# A nanobody against phosphoribosyl-AMP cyclohydrolase

The starting design is a 125-residue nanobody that rests mainly through its CDR1 and CDR3 loops on a bacterial phosphoribosyl-AMP cyclohydrolase. All structures and binding effects here are computed, not measured.

Target sequence: MIKKTLLLSTLVLTMAGCATSAQGEDSTSTTNETQKETPVITLSDVEEAQQEWAENIIAIGEASLESDEKAEEKALETLENLYAYDDGQVLFKPTKAAEVPFRGTKDEALSYFVGGDIAEDGGFALEPWTDIRFDNHDTILNGDTAISSGVYYFTSGGTNEEVKVEYTFGYIMDEDGDLKIQLHHSSVPFG

Starting design: QVQLQESGGGLVQAGGSLRLSCTTSGFTLKNYIISWFRQAPGEEREFVGAINVGLDTTDYADSVEGRFTISRDNAKNTFYLQMNSLKTEDTAVYYCARLGGFNEDITNPANYHVWGQGTQVTVSS

Numbering is sequential along each chain, and every mutation is in the binder. In CDR1, Thr28 and Tyr32 hydrogen-bond to target Asp68, while Asn31 bonds to the target backbone at Gly116, Ile118 and Asp121. In CDR3, Phe102 lies against target Lys96, Phe124, Trp129 and Val163, and Gly101, Phe102 and His113 all hydrogen-bond to target Glu127. This design is the first running best.

## 1. Positions 54 and 101

What happens with isoleucine in place of Gly54 and lysine in place of Gly101?

Result: Computed binding goes down sharply. The variant has no reliable pose, so its contacts are unknown. Gly54 grazes target Ala119 and Gly101's backbone bonds to target Glu127; either site may lack room for a large side chain.

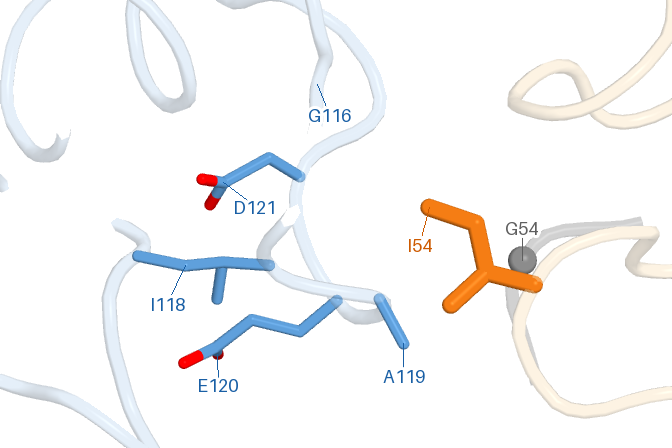
Isoleucine (orange) in place of Gly54 (gray), laid onto the earlier pose, near target Ile118, Ala119 and Glu120 (blue). Dashes in these pictures mark polar contacts in a single prediction; the description keeps to bonds found in a majority of the models.

## 2. Positions 31 and 54

How does the binder fare with arginine in place of Asn31 and valine in place of Gly54?

Result: It scores below the running best. Arginine forms a salt bridge with target Glu72, valine touches target Ala119, and binder Glu104 pairs with target Lys96. These gains may not repay the loss of asparagine's hydrogen bonds to the target backbone.

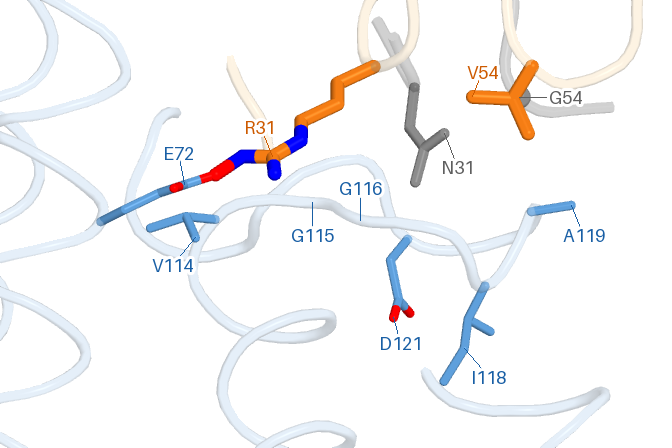
Arginine and valine in place of Asn31 and Gly54, with target Glu72, Gly116 and Ala119.

## 3. Positions 31 and 101

What about glutamate in place of Asn31 and arginine in place of Gly101?

Result: The pair is predicted to be very harmful, and no dependable pose emerges. Glutamate cannot donate hydrogen bonds as asparagine does, and arginine may crowd CDR3, but both explanations are inferences.

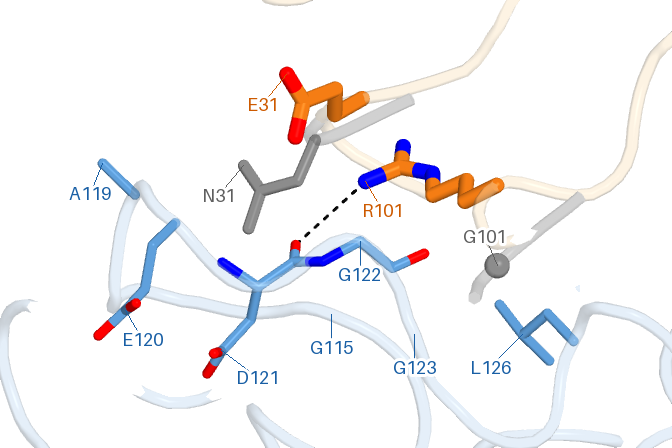
Glutamate and arginine in place of Asn31 and Gly101, with target Ala119, Asp121 and Leu126.

## 4. Positions 100 and 101

What follows from lysine in place of Gly100 and asparagine in place of Gly101?

Result: The modelled interaction gets much weaker, and the binder cannot be placed with confidence. Both glycines sit beside target Glu127, where their smallness and flexibility may allow a close approach.

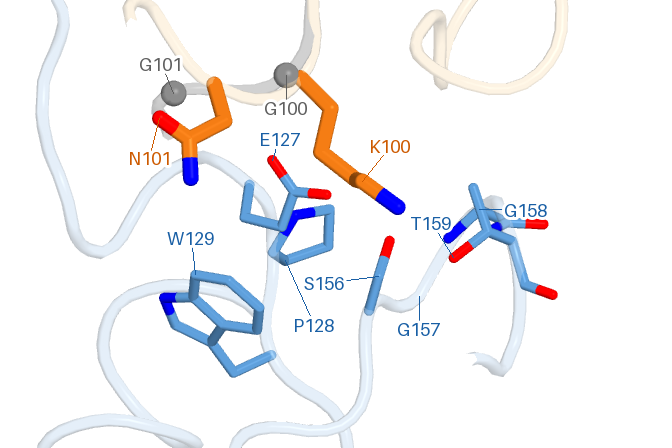
Lysine and asparagine in place of Gly100 and Gly101, laid onto the earlier pose, near target Glu127 and Pro128.

## 5. Position 102

What does tryptophan in place of Phe102 do?

Result: It is predicted to boost binding greatly, and the variant becomes the running best. Tryptophan keeps phenylalanine's backbone hydrogen bonds and packing partners, and adds packing against target Thr95, Glu127 and Val165. Its larger ring probably fills this largely hydrophobic site more completely.

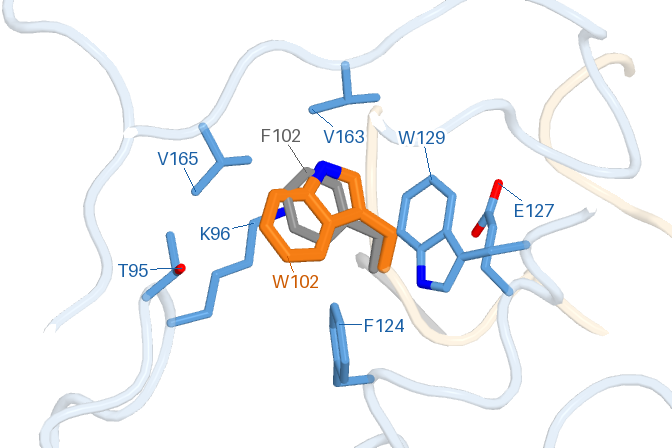
Tryptophan in place of Phe102, with target Thr95, Phe124, Trp129 and Val165.

## 6. Positions 31 and 54

What is the effect of tyrosine in place of both Asn31 and Gly54?

Result: The variant scores far below the running best. Tyr31 lies against target Gly115 and Gly116, and Tyr54 against target Asp117, but asparagine's hydrogen bonds vanish and Trp102 stops packing against target Glu127. Ring contact seems a poor substitute for those bonds.

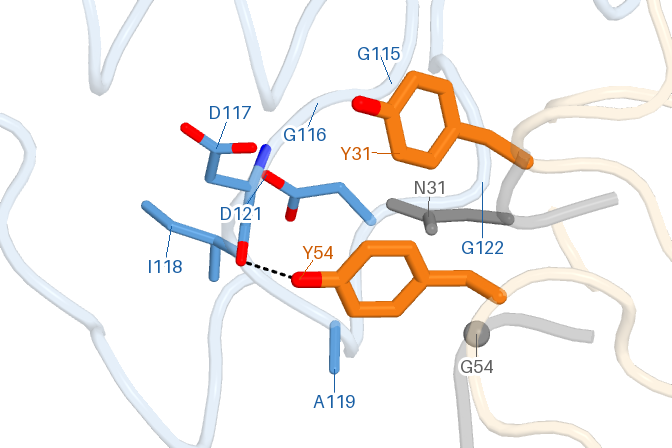
Tyrosines in place of Asn31 and Gly54, with target Gly115, Gly116 and Asp117.

## 7. Positions 32 and 110

How do phenylalanine in place of Tyr32 and serine in place of Ala110 compare?

Result: Computed binding goes down. Without its hydroxyl, residue 32 loses the bond to target Asp68 and its contact with target Leu126; binder Thr28 also loses a bond to Asp68. Serine, like alanine, only grazes the target, making position 32 the likelier cause.

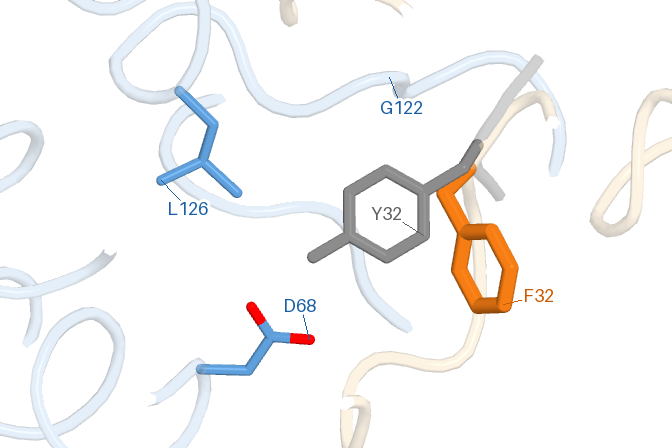
Phenylalanine in place of Tyr32, with target Asp68, Gly122 and Leu126.

## 8. Positions 34 and 113

What happens with leucine in place of Ile34 and tyrosine in place of His113?

Result: The modelled interaction gets stronger, and both mutations carry forward. Tyrosine gives up histidine's hydrogen bonds to target Glu127 but keeps contact with target Pro128 and reaches Leu65, nonpolar partners that plausibly suit its ring. Residue 34 has no lasting target contact, though an indirect contribution is possible.

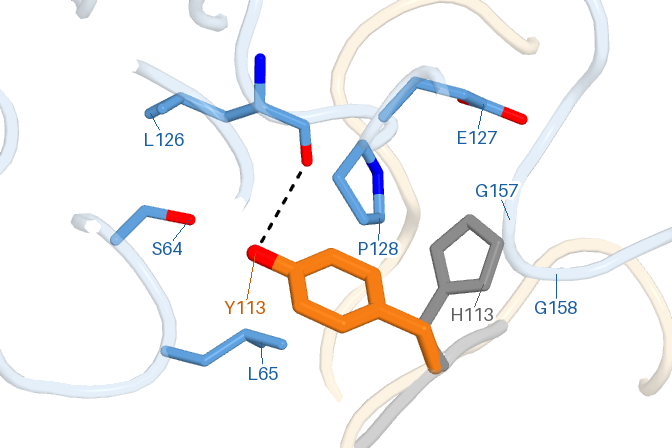
Tyrosine in place of His113, with target Leu65, Glu127 and Pro128.

## 9. Positions 30 and 54

What about tyrosine in place of Lys30 and isoleucine in place of Gly54?

Result: They are predicted to diminish binding greatly. Lysine's bond to the backbone of target Val114 goes unreplaced. Isoleucine touches target Ala119, but binder Asn31 loses its bonds to that same loop, suggesting that nearby bulk displaces it.

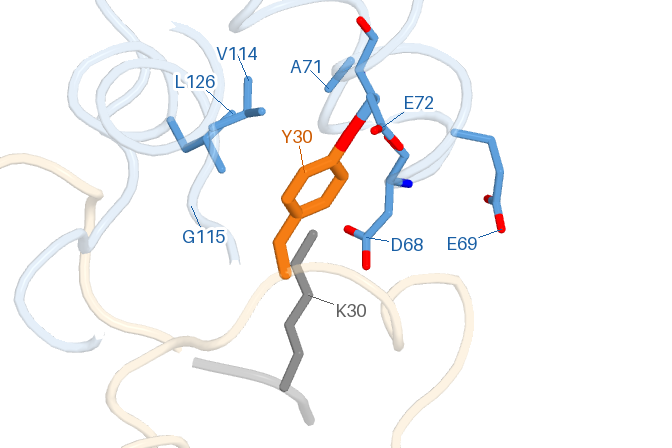
Tyrosine in place of Lys30, with the old binder laid onto the new pose, near target Glu72 and Val114.

## 10. Positions 100 and 113

What follows from methionine in place of Gly100 and leucine in place of Tyr113?

Result: The pair is predicted to be harmless, scoring about the same, and is not kept. Methionine adds packing against target Glu127 and Gly158, while leucine keeps target Pro128 but loses Leu65. Binder Gly101 also loses its bond to Glu127, so gains and losses may cancel.

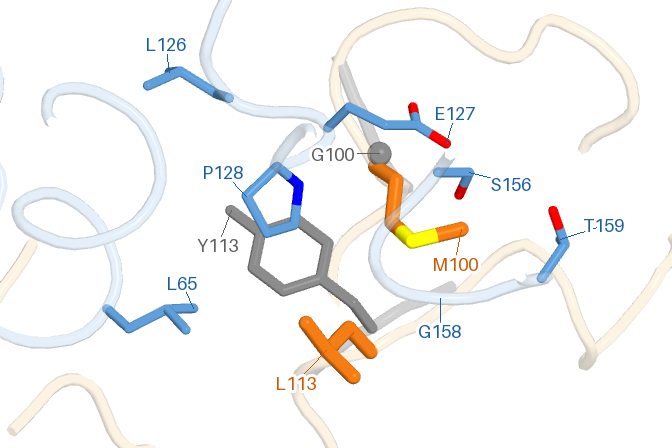
Methionine and leucine in place of Gly100 and Tyr113, with target Leu65, Glu127, Pro128 and Gly158.

## 11. Position 32

What does leucine in place of Tyr32 do?

Result: Computed binding goes down steeply. Leucine only brushes target Gly122, and both the bond to target Asp68 and the packing against Leu126 disappear. This lone mutation suggests that hydrophobicity cannot replace tyrosine's reach and hydroxyl.

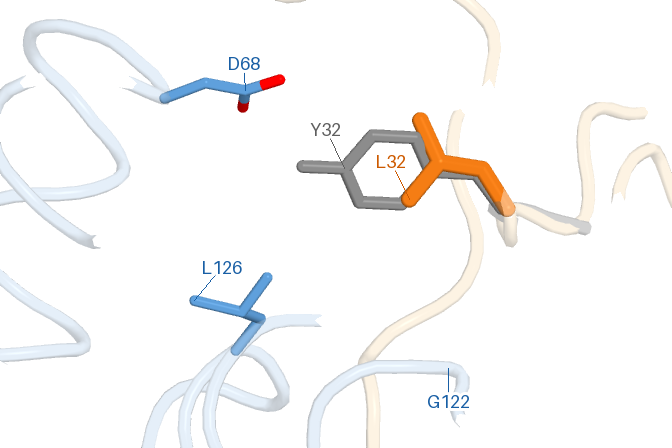
Leucine in place of Tyr32, with target Asp68, Gly122 and Leu126.

## 12. Positions 32 and 113

How does the binder fare with isoleucine in place of Tyr32 and alanine in place of Tyr113?

Result: It scores far below the running best. Isoleucine holds neither Asp68 nor Leu126 on the target, and alanine appears too short to pack against target Leu65 and Pro128. Their separate costs are unknown.

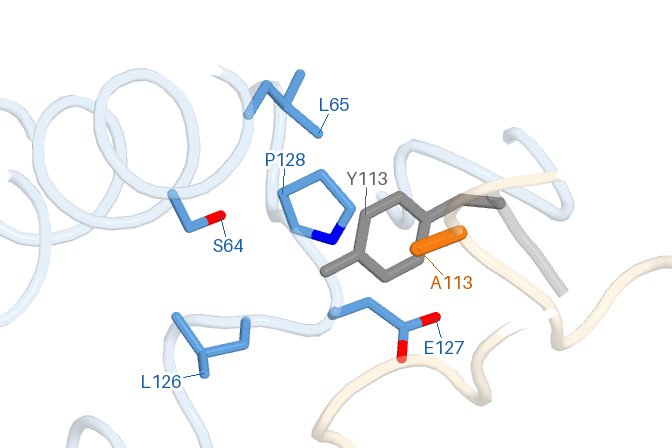
Alanine in place of Tyr113, with target Leu65, Glu127 and Pro128.

## 13. Positions 27 and 103

What is the effect of arginine in place of Phe27 and serine in place of Asn103?

Result: The pair is predicted to be helpful and joins the running best. Both old residues merely skim the target. Arginine lies against target Glu69 and forms a salt bridge with Glu72, complementing that acidic helix, while serine hydrogen-bonds to target Glu127. Some CDR1 hydrogen bonds are lost, and either mutation could drive the net gain.

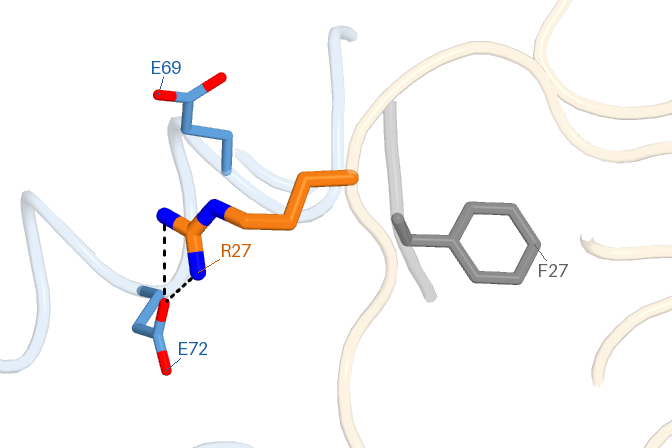
Arginine in place of Phe27, with the old binder laid onto the new pose, near target Glu69 and Glu72.

## 14. Positions 27 and 102

What happens with leucine in place of both Arg27 and Trp102?

Result: The modelled interaction gets much weaker. Leu27 cannot form the salt bridge to target Glu72. Leu102 still packs against target Lys96 and Phe124 but no longer against Thr95, Glu127, Trp129 or Val163, probably leaving the site underfilled.

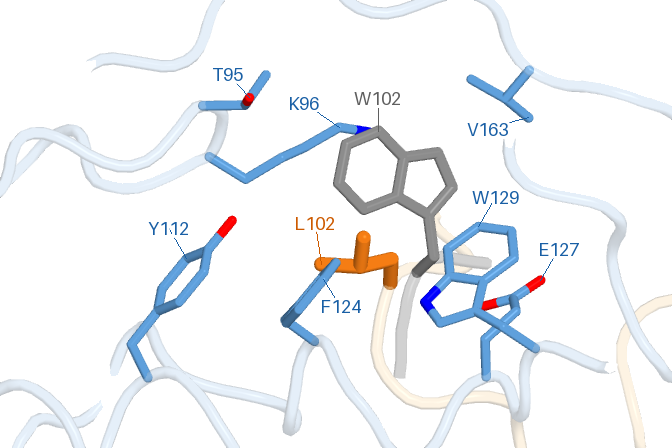
Leucine in place of Trp102, with target Lys96, Phe124, Trp129 and Val163.

## 15. Positions 54 and 111

What about aspartate in place of Gly54 and threonine in place of Asn111?

Result: They are predicted to diminish binding. Aspartate contacts target Ala119, and binder Asn31 loses its bond there while regaining one to target Gly116. Residue 111 stays peripheral. A negative charge may be unwelcome beside this acidic loop, but the contacts do not settle the cause.

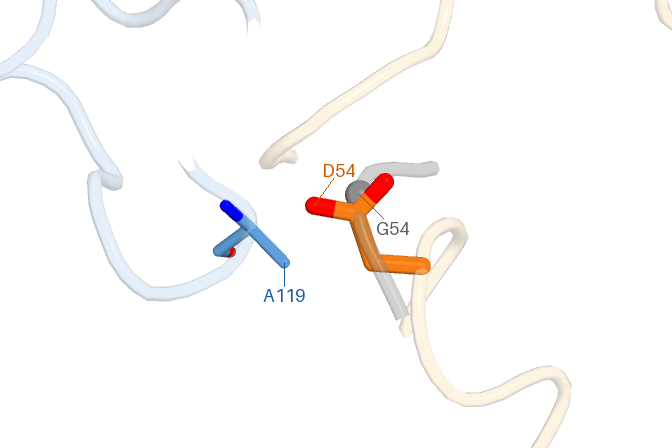
Aspartate in place of Gly54, with target Ala119.

## What this target wants

The best design is variant 13, which scores far above the start and has a confidently predicted interface. It carries Arg27, Leu34, Trp102, Ser103 and Tyr113.

Final design: QVQLQESGGGLVQAGGSLRLSCTTSGRTLKNYILSWFRQAPGEEREFVGAINVGLDTTDYADSVEGRFTISRDNAKNTFYLQMNSLKTEDTAVYYCARLGGWSEDITNPANYYVWGQGTQVTVSS

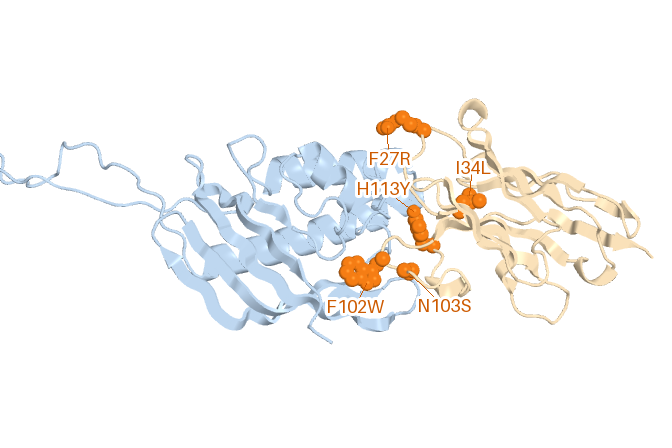
The final complex, with the target pale blue, the binder pale orange and side chains that differ from the start as orange spheres.

The predictions favor a large aromatic at binder position 102, against target Phe124, Trp129 and Val163; tryptophan there is the only gain traced to a single mutation. In CDR1 they favor Tyr32, whose hydroxyl reaches target Asp68, and apparently Asn31, whose small amide bonds to the target backbone. Paired mutations also point to a positive charge at 27 facing target Glu72, a small hydrogen-bonding residue at 103 beside target Glu127, and a ring or sizeable nonpolar side chain at 113 against target Pro128.

The predictions disfavor shrinking residue 102 or replacing Tyr32 with a nonpolar residue. Every variant that replaces Asn31, Gly54 or Gly101 also scores lower, though always with a second mutation, so the models favor keeping that asparagine and both glycines.